Variants of an antibody Fv against NADH dehydrogenase [ubiquinone] 1 alpha subcomplex subunit 2

The starting design was an antibody Fv seated against a mostly helical face of NADH dehydrogenase [ubiquinone] 1 alpha subcomplex subunit 2 from Schistosomatidae. All structures and binding effects were computed rather than measured.

Target sequence: MAKFGAKVRELRFLVAHTAPSSAGIRDFISRHYLSLKSANPHVKFMIRESEGITPKVFARYEMGKEDYISVANNTADDIISRLKTLDRV

Starting design: VH: QVQLVQSGAEVKKPGSSVKVSCKASGYTFTDYDYSWVRQAPGQGLEYLGIIALLFDSTNYNEKFKGRVTITADKSTSTAYMELSSLRSEDTAVYYCARANLVFLSEQSGFDVWGQGTMVTVSS VL: DVVMTQSPLSLPVTLGQPASISCRSSQSLVFFRGVNMLYWFQQRPGQSPRRLIYKASDRASGVPDRFSGSGSGTDFTLKISRVEAEDVGVYYCMQLLQEPHTFGQGTKLEIK

Folding the sequences together gives this model.
């Protein structure tokens, strides 16, 4: 489950306000975001909502390094499973 | 029907530990998070921490300096809170609460509370 | 930590009259889609806390409609339109946006 290591400093959740491709990440935010945030007190959590974007989750690491996953058309459960790919040891 | 039942009152000496249980019934235990809140006599409510069962993770209020441990046993639908290195100012009623961090839910927040467990710390 | 400040701390009210309790947070409690992560609890004498209001303004199931919550951002209010004897107790606001989750100091409502 998504407990992130110390090298993960920030997670940014990009979500379209209405587009169907963001339905899963909107559902994820509704159902899981606050609990995930509580589970990872060392990580800054941010939501960026903008029309016309493809939904993504970015991780920021030390020295400004970043990685992301595209979560378009993923379910909330898909997103939970895929978030661990952003963890860095 | 939906309820949290806590273990009974405890009298403890300073420096010892206490472990309070909180048994859930009437719903699926693993669908929720569980929080612990205490209340010293005549005082307000103070958050101790939470166990997020979906993520198998805990978060503790730093005020307690690592003295609090929150665990759960999924097979018995029971959450636990252990407070170590007890001091007289830890004398309080300890509550467990079912936590729902699904912010759009009608169950959002701490919607079900246990009956409370009095822990008295005296020399 | 988000500091939750309630006012007044003691609230004597004549039976049948309105009551109003203020809660102010040191940071905005606005979350996704404009939802305020602010909750109100009632604790009757000798009892566990009971959730009254969730998300600032939504009344919990079984809570009488004389209770209402309002406010946004950092300023929130719980109102009781006509106080009844059973309303005696302590009322707490709580924020659920940031860890550690924090409560206001409590407002003790008494019938005078």
């Amino acid at each position: 489950m998504a407990k992130f290591g110390a090298k993960v400093r920030e997670l940014r959740f990009l979500v379209a306000h209405t587009a169907p491709s963001s339905a899963g990440i909107r559902d994820f935010i509704s159902r899981h975001y606050l609990s995930l945030k509580s589970a990872n007190p060392h990580v800054k959590f941010m939501i960026r909502e903008s029309e016309g974007i493809t939904p993504k989750v970015f991780a920021r690491y030390e020295m400004g390094k970043e990685d992301y996953i595209s979560v378009a058309n993923n379910t909330a459960d898909d997103i939970i499973s895929r978030l661990k790919t952003l963890d860095r040891v | 029907q939906v309820q949290l039942v806590q273990s009974g009152a405890e009298v403890k000496k300073p420096g010892s530990s206490v472990k309070v249980s909180c048994k859930a019934s009437g719903y699926t235990f693993t669908d929720y998070d569980y929080s612990w809140v205490r209340q010293a006599p005549g005082q307000g409510l103070e958050y101790l921490g939470i166990i997020a069962l979906l993520f198998d993770s805990t978060n503790y209020n730093e005020k307690f300096k690592g003295r609090v441990t929150i665990t759960a046993d999924k097979s018995t639908s029971t959450a636990y809170m252990e407070l170590s290195s007890l001091r007289s100012e830890d004398t309080a009623v300890y509550y467990c609460a079912r936590a729902n961090l699904v912010f759009l839910s009608e169950q959002s927040g701490f919607d079900v509370w246990g009956q409370g467990t009095m822990v008295t710390v005296s020399s | 930590d988000v500091v939750m400040t309630q006012s007044p701390l003691s609230l004597p009210v004549t039976l049948g009259q309105p009551a109003s309790i203020s809660c102010r947070s040191s940071q905005s409690l606005v979350f996704f889609r404009g939802v305020n992560m602010l909750y109100w609890f009632q604790q009757r004498p000798g009892q566990s806390p009971r959730r009254l209001i969730y998300k600032a303004s939504d009344r919990a199931s079984g809570v009488p409609d004389r209770f209402s919550g309002s406010g946004s951002g950092t300023d929130f209010t719980l109102k009781i339109s006509r106080v009844e004897a059973e309303d005696v107790g302590v009322y707490y606001c709580m924020q659920l946006l940031q860890e550690p989750h924090t409560f206001g100091q409590g407002t003790k409502l008494e019938i005078k």

Binder residues are marked HC (heavy chain) or LC (light chain), and unmarked residues belong to the target. Numbering is sequential along each chain.

In CDR-H2, HC F55 lay against A2, S35 and L36, while HC S57 and HC N59 hydrogen-bonded to the backbones of A39 and S38, respectively. CDR-H3 touched I29, S30, R31, L34 and S35. In CDR-L1, LC F31 covered Y33, L34 and I47, and LC F32 reached V15, I29, I47 and E49. Each trial was compared with its parent, the best design up to that point.

(1) In this binder, HC F103H was predicted to leave binding about the same, and the parent was kept. Phenylalanine had touched I29 and S30 and formed a backbone-to-backbone hydrogen bond with S30. Histidine retained only the packing against S30, suggesting that the phenyl ring was dispensable.

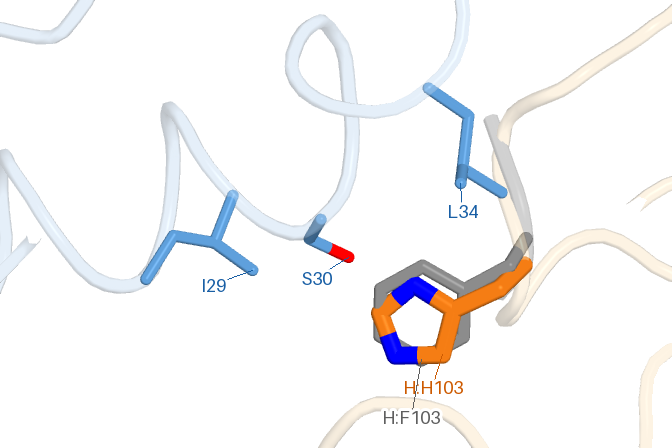
HC F103H near I29, S30 and L34, with the old side chain in gray, the new one in orange and target residues in blue. Dashes in these pictures mark polar contacts in a single prediction; the text follows the consensus of the predictions, so the two can differ.

(2) The computed verdict on HC L101E was reduced binding, and the edit was dropped. Leucine had rested on L34 and S35, whereas glutamate could not be placed reliably. A charge was probably a poor match for the nonpolar side chain of L34.

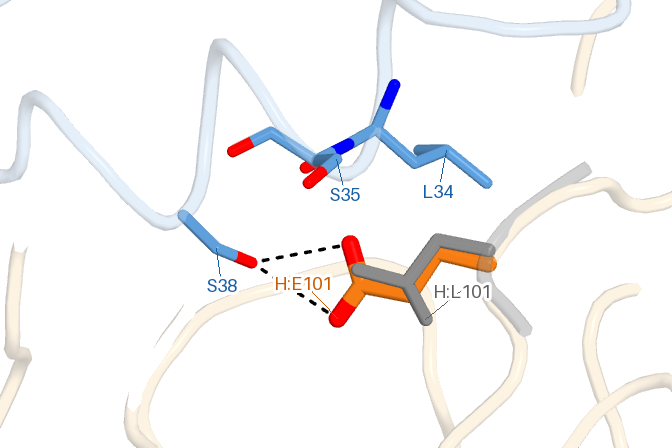
HC L101E beside L34, S35 and S38.

(3) With HC V102N, the Fv was predicted to bind much more tightly, and it became the parent. Asparagine packed against R31, as valine had. Elsewhere, LC F32 gained R26 and lost V15, and HC F103 lost I29. A polar amide may suit an arginine neighbour better than valine does, but the contacts did not explain so large a gain.

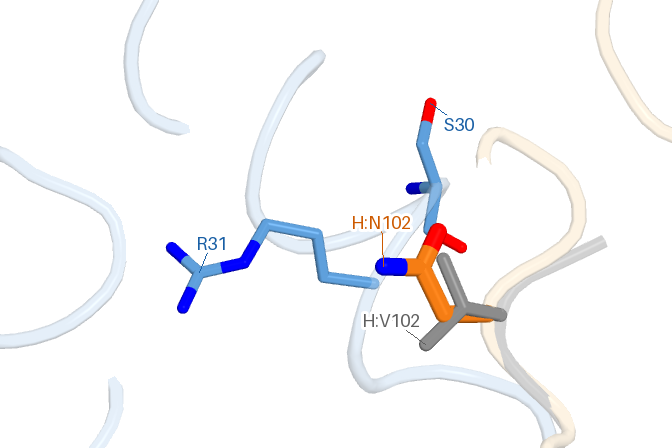
HC V102N beside S30 and R31.

(4) For predicted binding, the pairing of HC F55Y and LC F31W was strongly detrimental, and neither was kept. HC F55 had contacted A2, S35, L36 and A39, and LC F31 had contacted Y33, L34 and I47. Neither replacement took a well-defined position. The larger side chains may have crowded the helix, although their effects could not be separated.

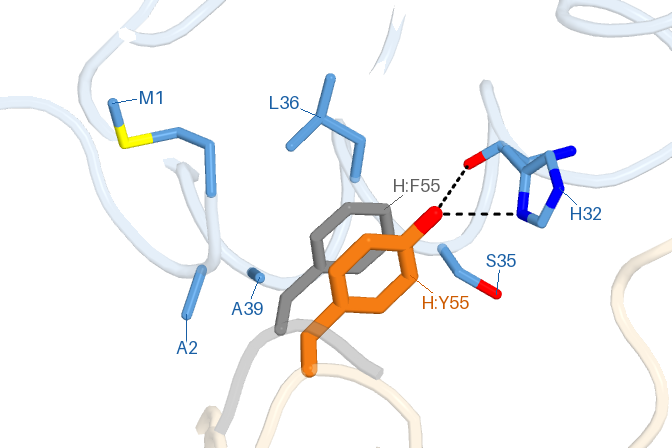
HC F55Y among A2, H32, S35, L36 and A39.

(5) After HC S57L and HC N102D, the binder was expected to hold the target more loosely than the parent, which was retained. Leucine touched A2, K3 and A39 but lacked serine's hydrogen bond to A39, and HC F55 exchanged A2 and A39 for M1. Aspartate stayed against R31 without forming a salt bridge. Either edit could have been responsible.

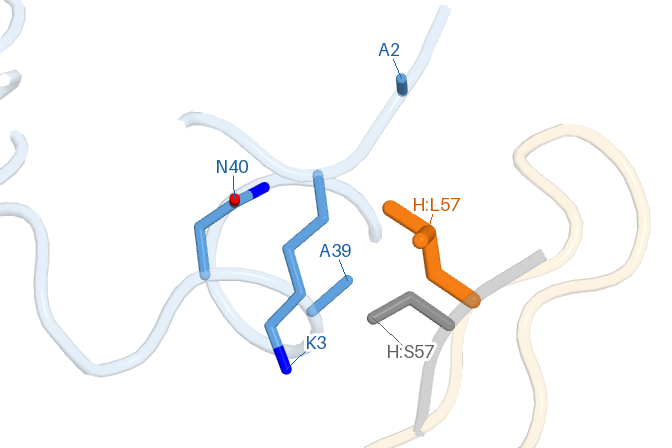
HC S57L near A2, K3, A39 and N40.

(6) In this binder, HC F55V greatly reduced predicted binding and was discarded. Valine still reached A2 and S35, but not L36 or A39. HC L54 also left H32, and HC S57 and HC N59 lost their hydrogen bonds to the target backbone. The phenyl ring therefore appeared to help seat the whole loop.

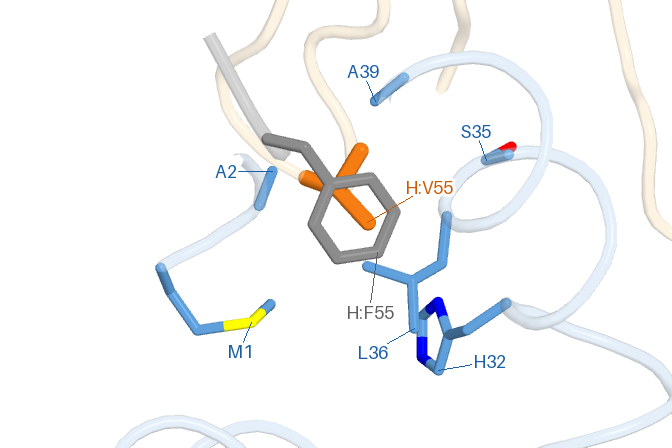
HC F55V among A2, H32, S35, L36 and A39.

(7) The modelled verdict on HC L101S was weaker binding, so leucine stayed. Serine kept the contact with S35 and added a hydrogen bond to the R31 backbone, but gave up L34. The new bond apparently did not repay the lost nonpolar packing.

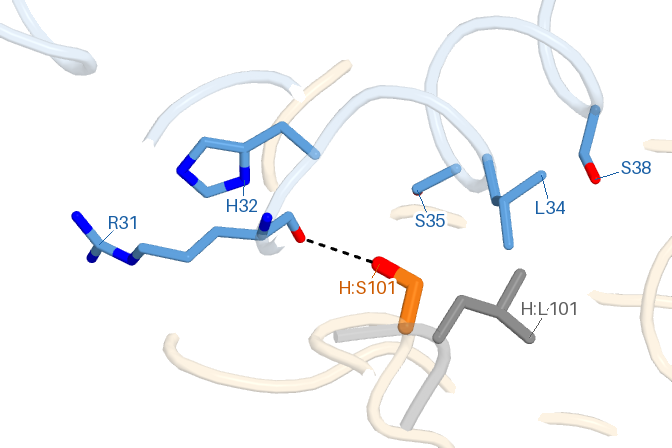
HC L101S near R31, L34 and S35.

(8) With HC N59K, the Fv was predicted to bind far more loosely, and the parent stood. Asparagine had lain against S38 and hydrogen-bonded to its backbone, while the position of lysine was uncertain. A long, charged side chain probably could not reproduce that close polar fit.

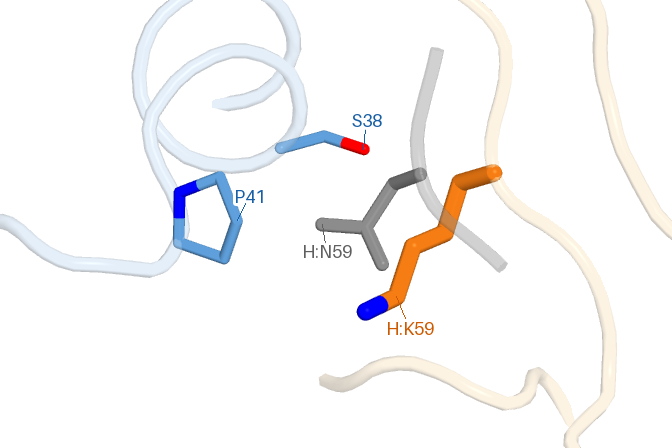
HC N59K beside S38 and P41.

(9) For computed binding, LC L96D was highly detrimental and was not kept. This CDR-L3 leucine had only grazed L34, and aspartate made no persistent target contact, while HC F55 lost A39. These small changes did not account for the large effect. One possibility was the cost of burying a charge among the binding loops.

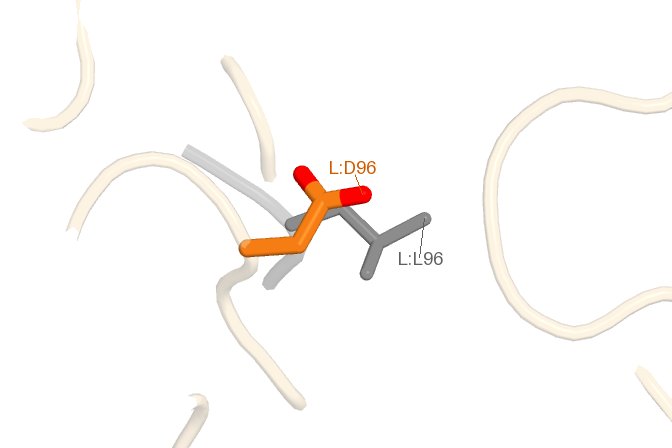
LC L96D, with no target residue near enough to be drawn.

(10) After HC F103T and LC E99S, the binder was expected to grip the target more tightly than the parent, and both edits were carried forward. Threonine preserved the backbone-to-backbone bond with S30 and replaced ring packing with a further hydrogen bond to that backbone, a role suited to its hydroxyl. In CDR-L3, serine lost glutamate's hydrogen bond to S38 and only brushed it. HC L104 gained R31 and HC N59 gained P41, while A39 lost its packing with HC F55 and its bond to HC S57. Neither edit could be credited alone.

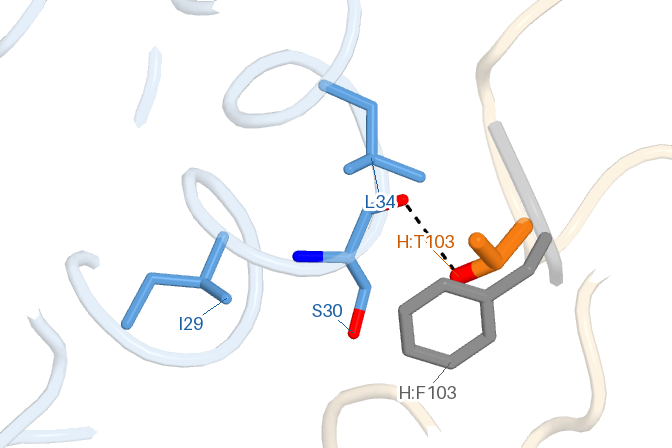
HC F103T near I29, S30 and L34.

(11) In this binder, HC S57G boosted predicted binding and entered the parent. Serine, by then without its hydrogen bond, had rested against K3 and A39, which glycine scarcely reached. HC L54 lost H32 and HC N59 lost P41, so the contacts did not explain the gain. Glycine may have relieved crowding or backbone strain in CDR-H2.

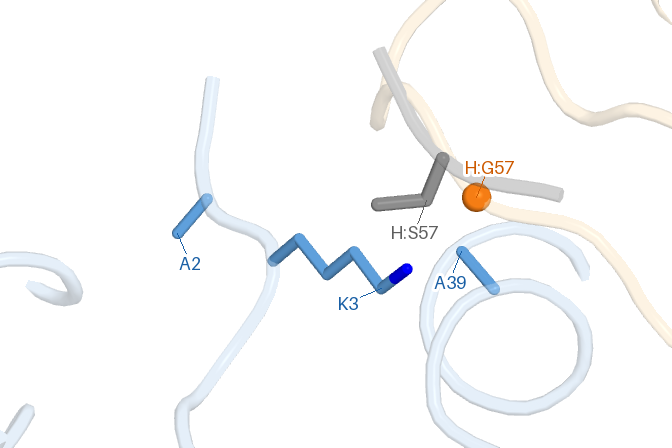
HC S57G near A2, K3 and A39.

(12) The computed verdict on HC L54W with LC F32Y was reduced binding, and both were dropped. Tryptophan traded leucine's contact with M1 for H32, S35, L36 and I80, including a hydrogen bond to S35. Tyrosine added a hydrogen bond to E49 but lost V15. Strain or the cost of burying polar groups at either site may have outweighed the new contacts.

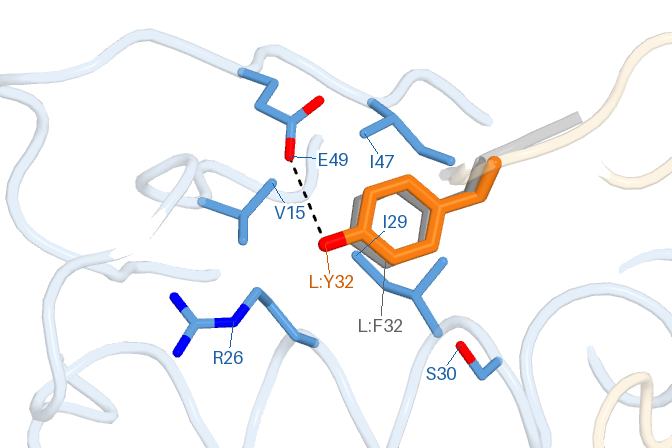
LC F32Y among V15, R26, I29, I47 and E49.

(13) With LC L96I, the Fv was predicted to bind much like the parent, which was kept. Both side chains made only marginal contact with L34. Set beside the aspartate result, this suggested that nonpolar character mattered more here than exact shape.

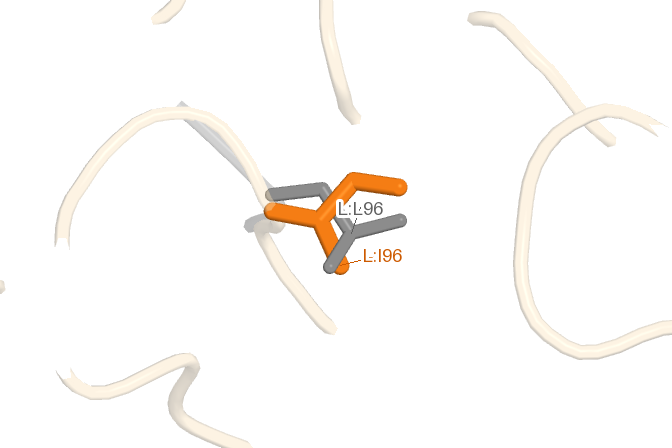
LC L96I, with no target residue within drawing range.

(14) For modelled binding, HC L101I was detrimental and was set aside. Isoleucine held L34 but lost S35, although HC D56 gained M1 and LC L97 gained L34. Since glutamate and serine had also fallen short, the site seemed to favor both the shape and the nonpolar character of leucine.

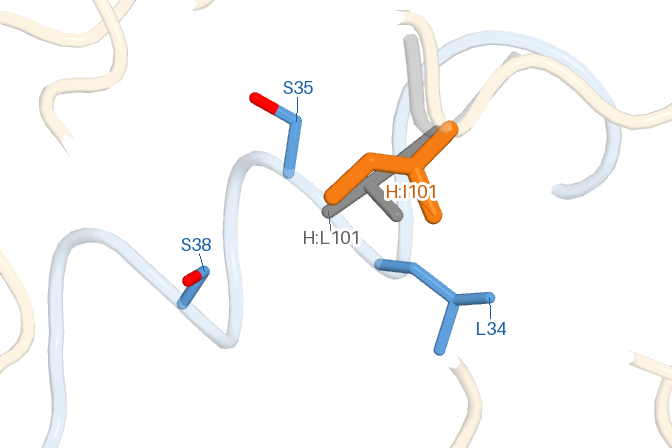
HC L101I beside L34, S35 and S38.

(15) After HC G57K, the binder was expected to hold the target far more loosely than the parent, so glycine remained. Glycine had lightly touched K3 and A39, whereas lysine could not be modelled with confidence. Bulk, perhaps with repulsion from K3, was a plausible cause, consistent with the trial that included leucine here.

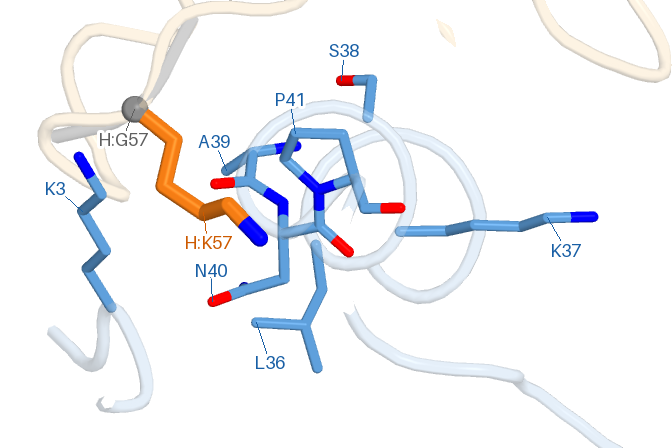
HC G57K laid onto the parent's pose, near K3, S38, A39 and N40.

The best design was that of trial 11, carrying HC S57G, HC V102N, HC F103T and LC E99S. Its predicted binding was far better than that of the start, and its interface was modelled with confidence.

Final design: VH: QVQLVQSGAEVKKPGSSVKVSCKASGYTFTDYDYSWVRQAPGQGLEYLGIIALLFDGTNYNEKFKGRVTITADKSTSTAYMELSSLRSEDTAVYYCARANLNTLSEQSGFDVWGQGTMVTVSS VL: DVVMTQSPLSLPVTLGQPASISCRSSQSLVFFRGVNMLYWFQQRPGQSPRRLIYKASDRASGVPDRFSGSGSGTDFTLKISRVEAEDVGVYYCMQLLQSPHTFGQGTKLEIK

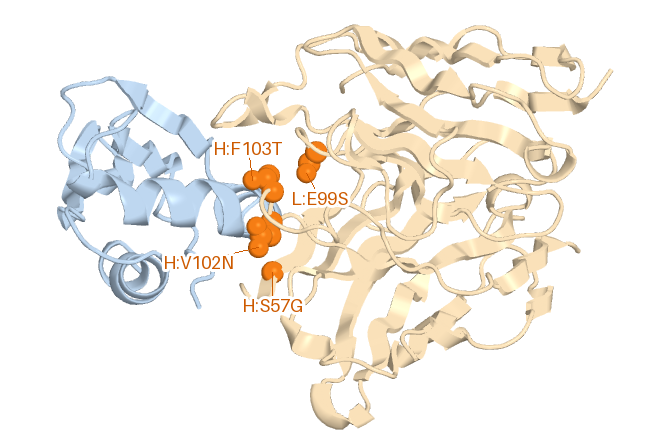
The final complex, with the target in pale blue, the binder in pale orange and side chains that differ from the start as orange spheres.

Overall, the predictions favored nonpolar packing around L34, S35 and L36, with phenylalanine at HC 55 and leucine at HC 101, supported by leucine or isoleucine at LC 96. LC F31 and LC F32 extended this packing to I47, although larger replacements were tried only in paired edits. At the flanks, the predictions favored compact polar residues: asparagine at HC 102 against R31, asparagine at HC 59 against S38 and, in combination with LC S99, threonine at HC 103 against the S30 backbone. Glycine fared best at HC 57. Hydrogen bonds from HC D33 to S35 and from LC Q98 to K37 were present in both the starting and final designs but went untested. The predictions disfavored charges at HC 57, HC 59, HC 101 and LC 96, loss of the ring at HC 55, and the paired edits that introduced bulkier aromatics, even where these added contacts.